# Substitutions in a minibinder against an alpha/beta hydrolase

The target was an alpha/beta hydrolase family protein from Alphaproteobacteria, possibly a single domain of it. Its site comprised an N-terminal strand, the loops around it and several neighbouring helices.

Target sequence: FKAAATQKPVINWTSEVLTTDGYNFMAAYWFGKMPWEDPQGYWARSPLSLVGNVKTPTLVVVGEDDHRTPPSEAEQYYDALALRGVPTALIRVPGASHHGLAERPSQSAAKARAILAWFDRFK

Starting minibinder, 83 residues: QLLPLLYPARDSEVAFRLDDDRIAIVEMDLDPDGRLVLRFFIATPDGSTSREVGRATIDVRGLTAEEVERQSDRFAREALRRQ

This is the structural model for those sequences.
Amino acid sequence: FKAAATQKPVINWTSEVLTTDGYNFMAAYWFGKMPWEDPQGYWARSPLSLVGNVKTPTLVVVGEDDHRTPPSEAEQYYDALALRGVPTALIRVPGASHHGLAERPSQSAAKARAILAWFDRFK
Amino acid sequence: QLLPLLYPARDSEVAFRLDDDRIAIVEMDLDPDGRLVLRFFIATPDGSTSREVGRATIDVRGLTAEEVERQSDRFAREALRRQ
């Protein structure tokens, strides 16, 4: 594919469960263990473990006030792609919460404009 | 031709360009029971029109990221093939 845009990513389950406001669901129900009890299991389930396969130019978008999927997840994805030489950019939307970016794709004007510009750049 | 899909914990999406006139959108929502709901859309690049073209559910408990990506990839290919 010529271009992709990801919004509000979770890339690293170890960092996510320790920074999200949704902690009590993730550790108890999805993994059954804390990150220090099964670090290999957390890694194997983390999308970051697959970042070596990503070749598509990727825009990463997150709300600066997102406490569900915090900006640190988007930053890890951006930095991993940049370190691999994959064309990438990071946009942190000022004042945007998790739900402010959970709108349908056609509804967030600033987000939609950035995604359109990215896709136009990689026609 | 399949994008590597990175599954998030909740309420996230990935968009990718199919051609000059179309983008594919995968909306992802992971519920408390460990079910990842994927919704697949085709849209114009400016987002003025969009339509849902498929959906899938994956129980991600006990799966690696590679296994989740493989299933997501298969469902995305199936949903987009009809478009």

At the outset, the binder's first strand paired with the target's strand and leaned against target F119. Its N-terminal loop ran past target F1, V10 and W13, and its first helix began beside target A44, R45 and L50.

Structures and outcomes alike were computed, not measured, with every effect resting on how a prediction model rated the interface. Each design was compared with the baseline, the best design up to that point.

## L3→F + R10→K + A65→D

With L3→F + R10→K + A65→D, the design ranked far lower. The model could not place the binder reliably, so there were no new contacts to read. A65, at the start of the helix, had made a backbone hydrogen bond to target A44 and rested against target R45 and L50. A carboxylate may have been hard to accommodate there, though either loop substitution could have contributed.

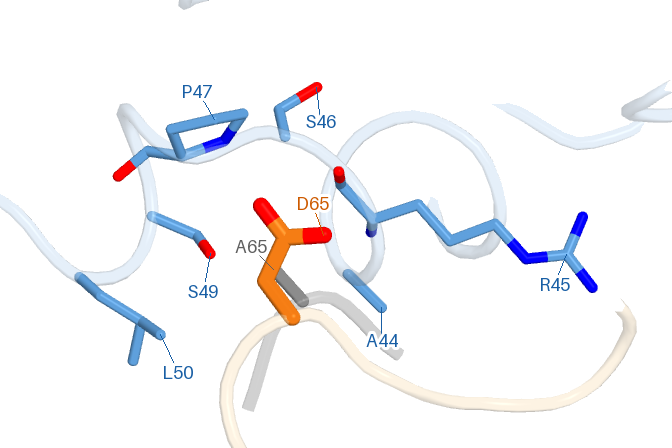
A65→D near target A44, R45 and L50, with the old side chain gray, the new one orange and target residues blue. Each close-up shows one of several predicted models, with close polar atoms joined by dashes; only those that persist from model to model count as bonds in the text.

## L3→Y + A15→Q + I23→S

L3→Y + A15→Q + I23→S was predicted to weaken binding. Loop residue 3 left target F1 for target V54. On the first strand, Q15 kept alanine's backbone bond to target A5 and its contact with target F119. On the second, S23 only grazed F119, which isoleucine had covered. Polar side chains probably suited that aromatic surface poorly.

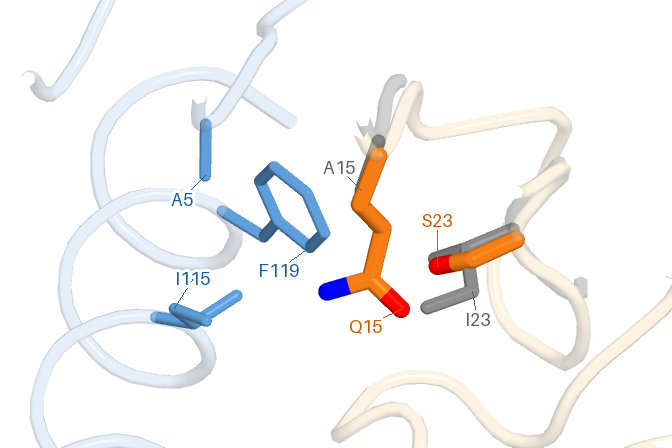
A15→Q and I23→S with target A5, I115 and F119.

## L3→A + L30→I + A65→L

The design carrying L3→A + L30→I + A65→L came out far behind in the prediction, and its pose shifted. A3 moved from target F1 to V54, while I30, on the second strand, traded target W13 and W30 for M26. L65 reached more of the target but lost the backbone bond to target A44, and its neighbours T64 and E69 lost their packing. The leucine may have pried the helix from its seat.

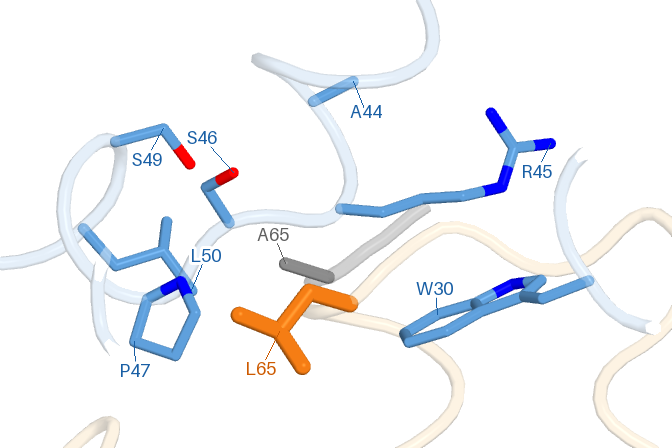
A65→L among target W30, A44, R45, P47 and L50.

## P8→Q + S12→Q + L63→R

P8→Q + S12→Q + L63→R was expected to reduce affinity sharply. All lay in loops, and the contacts explained little. Positions 8 and 63 remained marginal, and Q12 kept serine's hydrogen bond to the backbone of target K8 while adding packing there. Losing proline's rigidity or placing arginine near target R45 might have been costly.

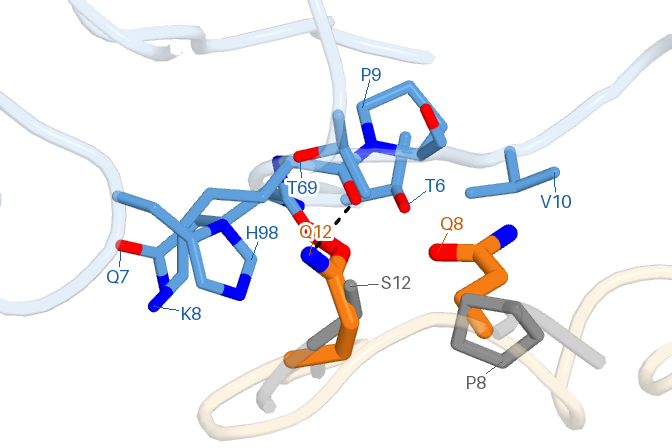
S12→Q and P8→Q beside target K8, P9 and V10.

## A15→I + R17→P

A15→I + R17→P, both in the first strand, was predicted to strengthen binding and became the baseline. I15 kept the backbone bond to target A5 and reached target I115 as well as F119. Isoleucine favors strands and plausibly covered this hydrophobic patch better. P17 still lay against F119 but gave up arginine's hydrogen bonds and its salt bridge to target D120, so those were apparently dispensable in this combination. Elsewhere, binder Y7 gained a backbone bond to target V10.

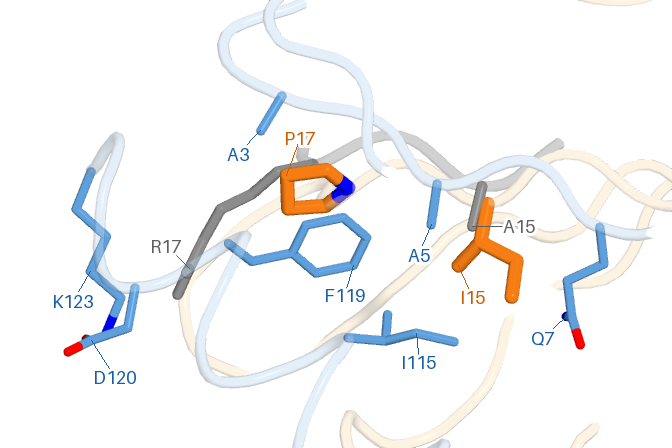
R17→P and A15→I with target A5, I115, F119 and D120.

## L30→K + G62→N + A65→V

By the model, L30→K + G62→N + A65→V made the design much less likely to bind. K30 stayed on target W30 but lost target W13, and loop residue 62 remained peripheral. V65 kept the backbone bond to target A44 and added target S46 and P47, yet the N-terminal loop lost contacts. Crowding at 65, or a charge beside the tryptophans, could have been responsible.

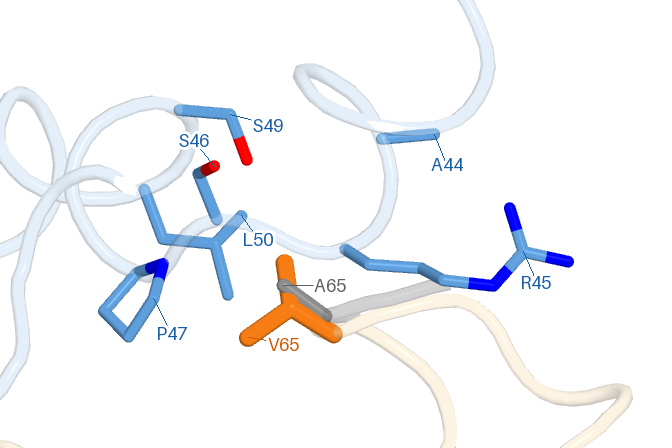
A65→V against target A44, R45, S46, P47 and L50.

## Y7→W + V14→L + I15→Q

Y7→W + V14→L + I15→Q ranked lower. In the loop, W7 lost tyrosine's backbone bond to target V10 and its packing against target W13 and P47. Q15 retained target F119 but no longer reached I115. L14 settled onto target T6, seemingly too little to compensate.

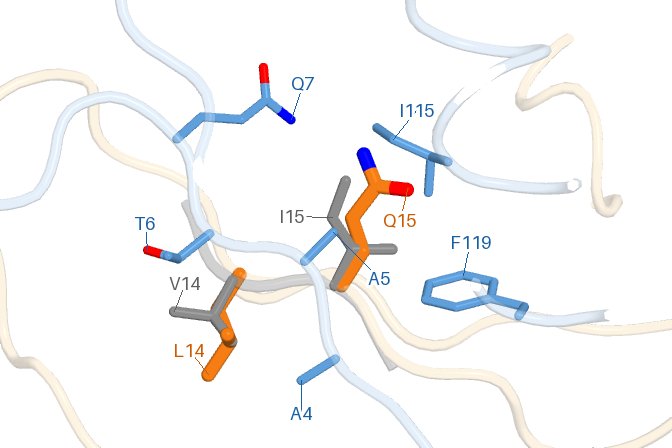
I15→Q and V14→L with target T6, I115 and F119.

## Y7→D + P8→N + D20→H

The loop substitutions Y7→D + P8→N + D20→H came out behind in the prediction. N8 found a hydrogen bond to target E16 and touched target M26, while H20 made no lasting contact. D7 lost both the backbone bond to target V10 and the ring's packing on target W13 and P47. A short, charged side chain was probably a poor match for those nonpolar partners.

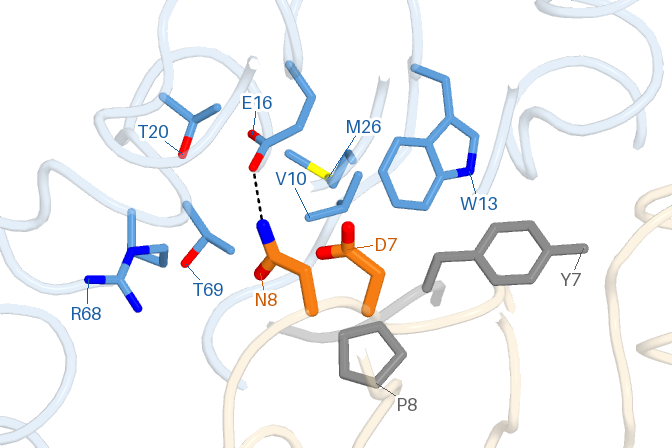
Y7→D and P8→N near target V10, W13, E16 and M26.

## Y7→W + I15→R + P32→M

Y7→W + I15→R + P32→M left the ranking essentially unchanged, and the baseline stayed. W7 now rested on target R45 and P47. R15 came close to the like charge of target K111 but preserved contact with target I115 and F119, presumably through its aliphatic stem. Loop residue M32 gained target F25 and M26. Gains and losses may have cancelled.

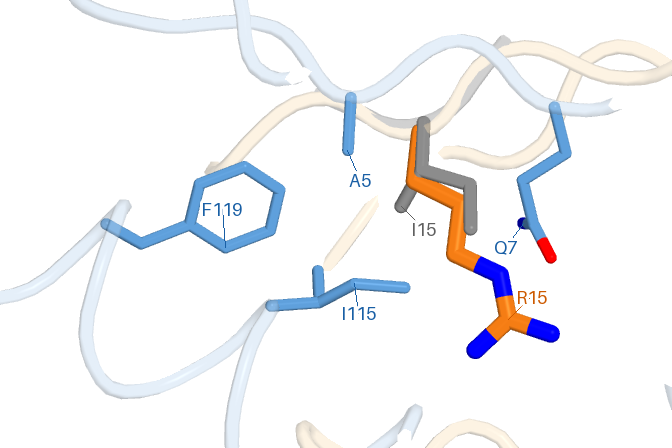
I15→R beside target A5, I115 and F119.

## R10→F + S12→A

R10→F + S12→A was expected to enhance affinity and was carried forward. R10 had made a backbone bond to target H98 and, in the starting design, had sat near the like charge of target R68. F10 instead lay against R68 and target F25, so a neutral ring probably suited this spot better. A12 gave up serine's hydrogen bond to target K8. Further along the loop, binder P4 gained target F1 and T56. Neither substitution was tested alone.

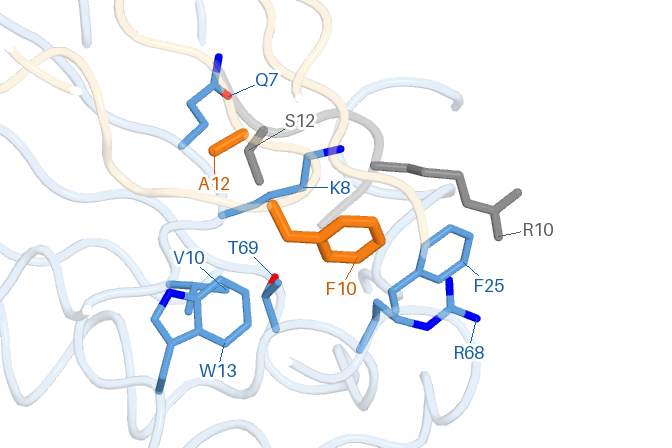
R10→F and S12→A, with the old binder laid onto the new pose, near target K8, F25 and R68.

## P8→L + A9→G + E66→R

P8→L + A9→G + E66→R came out ahead in the prediction and became the baseline. L8 kept proline's contacts with target T6, P9 and V10 and extended to target Y77. G9 exchanged alanine's packing on target V10 and W13 for a backbone bond to V10, perhaps because glycine let the loop lie closer. In the helix, R66 rested on target L50 as glutamate had, leaving its contribution unclear.

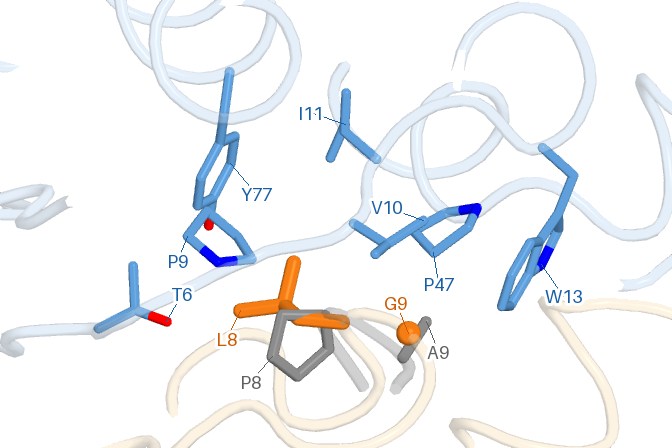
P8→L and A9→G with target T6, P9, V10 and Y77.

## G47→H + A65→L

G47→H + A65→L was predicted to weaken binding greatly. Loop position 47 had no stable target contact with either residue, whereas L65 again lost the backbone bond to target A44. That pointed to excess bulk at 65, although replacing a glycine could also have strained the binder.

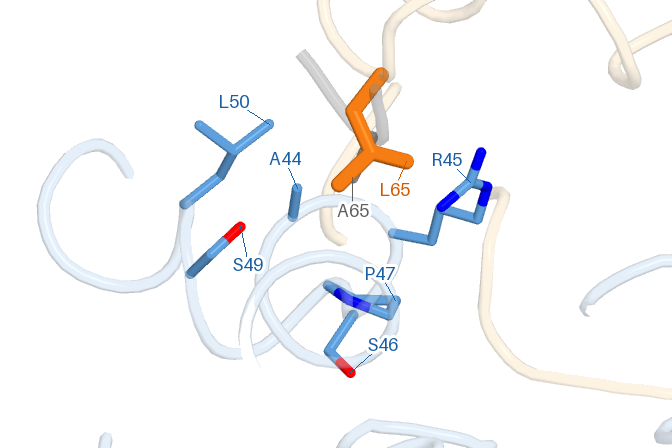
A65→L beside target A44, R45, S46 and L50.

## G9→A + I15→A

Restoring the starting residues with G9→A + I15→A made binding less likely, by the model. A9 touched target V10 but lost the backbone bond, and binder L8 let go of target Y77. A15 still paired with target A5 but reached neither I115 nor F119. Both reversions removed plausible sources of the earlier gains.

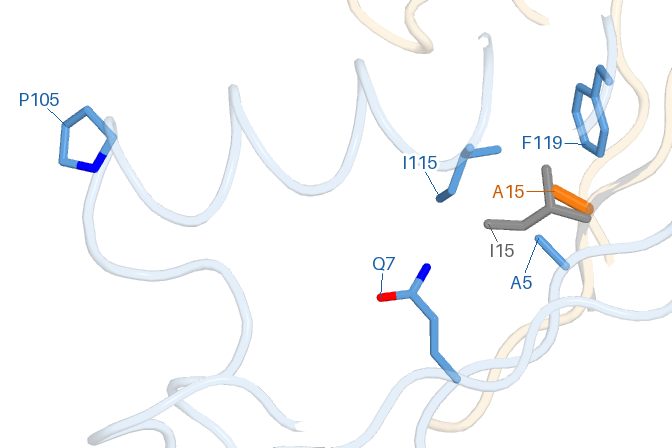
I15→A with target A5, I115 and F119.

## L8→H + F16→I + A65→D

L8→H + F16→I + A65→D ranked far lower, with no dependable pose. It replaced the leucine on target Y77, the strand phenylalanine on target F1 and A4, and the alanine beside target A44. Both designs containing D65 thus lacked a reliable placement, which cast suspicion on the aspartate without isolating it.

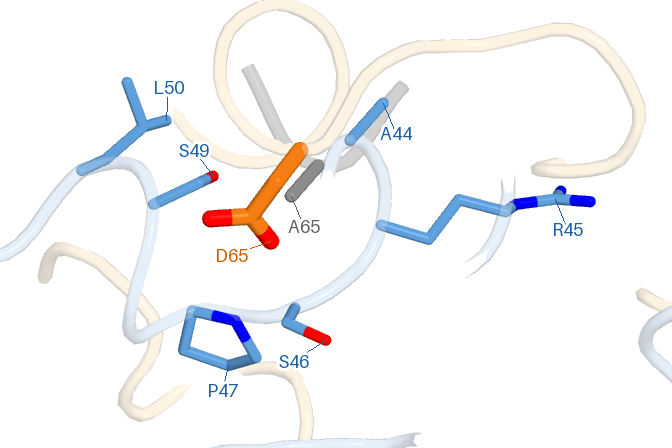
A65→D near target A44, R45 and L50.

## P4→I + L18→A

P4→I + L18→A was expected to reduce affinity. I4 moved from target A4 and T56 onto target F1. Meanwhile A18, in the first strand, lost leucine's contact with F1, and binder L3 lost it too. The hydrophobic cluster around that ring had probably loosened.

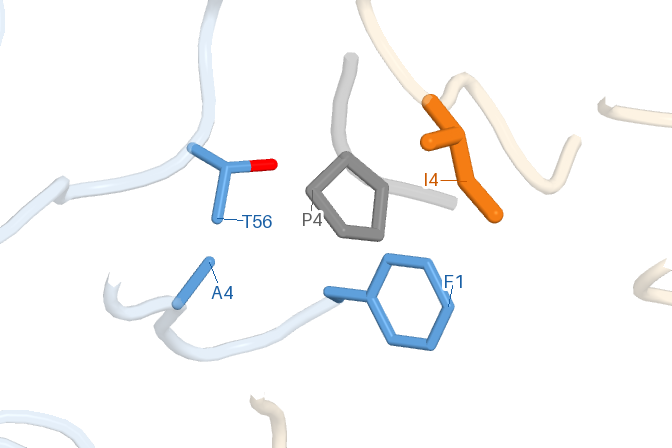
P4→I with target F1, A4 and T56.

## L8→Y + F10→L + D33→V

The design with L8→Y + F10→L + D33→V fell far behind in the prediction. Y8 swung to target W13, abandoning target T6, P9, Y77 and the backbone bond to V10. In the baseline, F10 had spanned target V10, W13, M26, R68 and T69. L10 lost V10 and W13, though it gained target W30 and a backbone bond to H98. Loop residue 33 stayed marginal, so rearrangement of the N-terminal loop seemed the likelier cause.

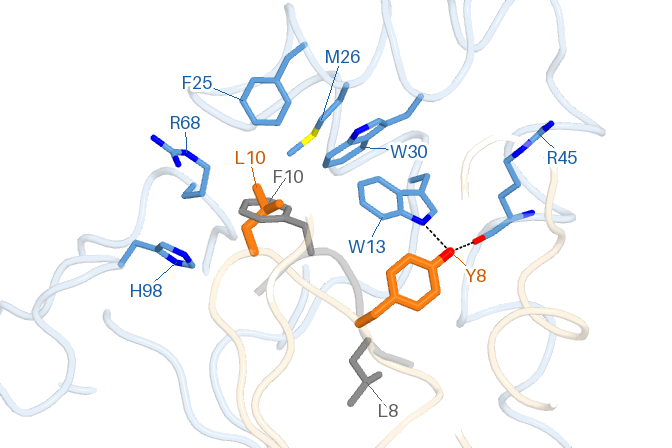
F10→L and L8→Y among target W13, M26, W30, R68 and H98.

## L3→Y + G9→A

L3→Y + G9→A was predicted to weaken binding. Each repeated its earlier behavior: Y3 left target F1 for V54, and A9 replaced the backbone bond to target V10 with packing. Either could have unsettled the loop.

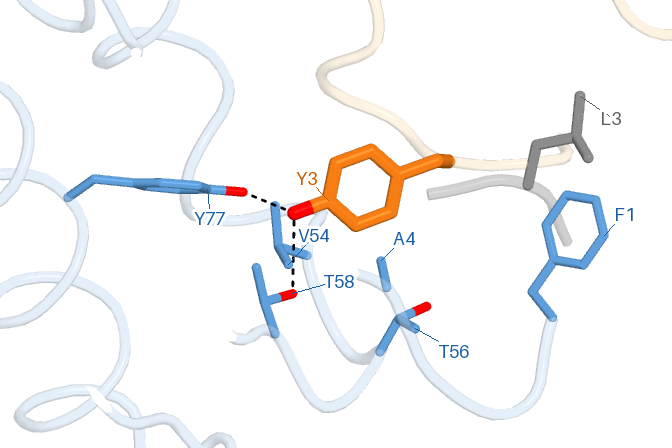
L3→Y near target F1 and V54.

## F10→H + P45→M

With F10→H + P45→M, the design ranked lower. Loop residue M45 lay on target L116 just as proline had. H10, however, left phenylalanine's whole pocket for target Y23, and binder P4 and L8 also lost contacts. The smaller, more polar ring probably anchored the loop less well.

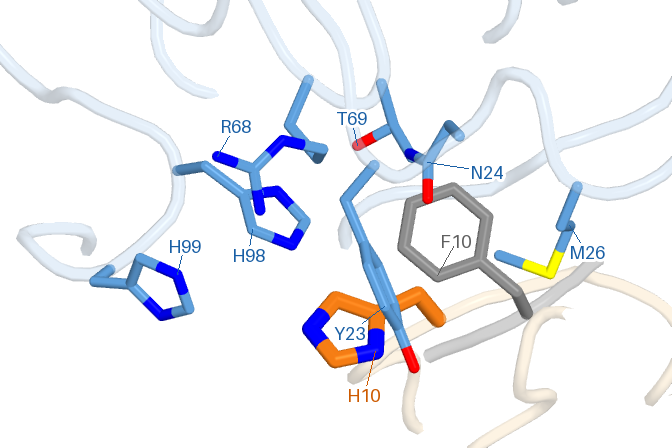
F10→H with target Y23, M26, R68 and T69.

## What the target wanted from a binder

The best design carried P8→L + A9→G + R10→F + S12→A + A15→I + R17→P + E66→R. It ranked far above the start, with a confidently predicted interface.

Final sequence: QLLPLLYLGFDAEVIFPLDDDRIAIVEMDLDPDGRLVLRFFIATPDGSTSREVGRATIDVRGLTAREVERQSDRFAREALRRQ

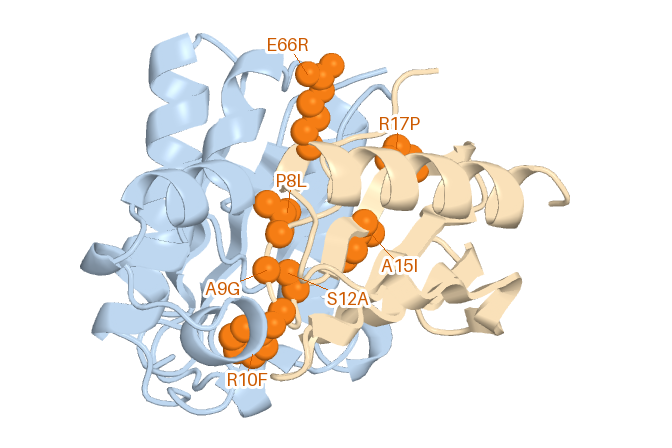
The final complex, with the target pale blue, the binder pale orange and side chains that differ from the start as orange spheres.

Because substitutions came in groups, each positional preference was an inference. The predictions favored a binder strand paired with target A5 and Q7, with a side chain at 15 that reached both target I115 and F119. Isoleucine did so, and arginine appeared tolerable, while alanine and glutamine fell short. Binder I23 and P17 completed the cover on F119.

In the N-terminal loop, the predictions favored leucine at 8 reaching target Y77, glycine at 9 bonding to the backbone of target V10, and phenylalanine at 10 between target W13, M26 and R68. They also favored keeping hydrophobic binder residues L3, F16 and L18 around target F1, Y7 on target P47, and L30 against target W13 and W30.

At the start of the helix they favored a small alanine at 65, close against target A44, since every design with aspartate, valine or leucine there ranked far lower. The changes to avoid were bulk or charge at that position, short polar side chains on the hydrophobic patches, and extra contacts bought by displacing the loop.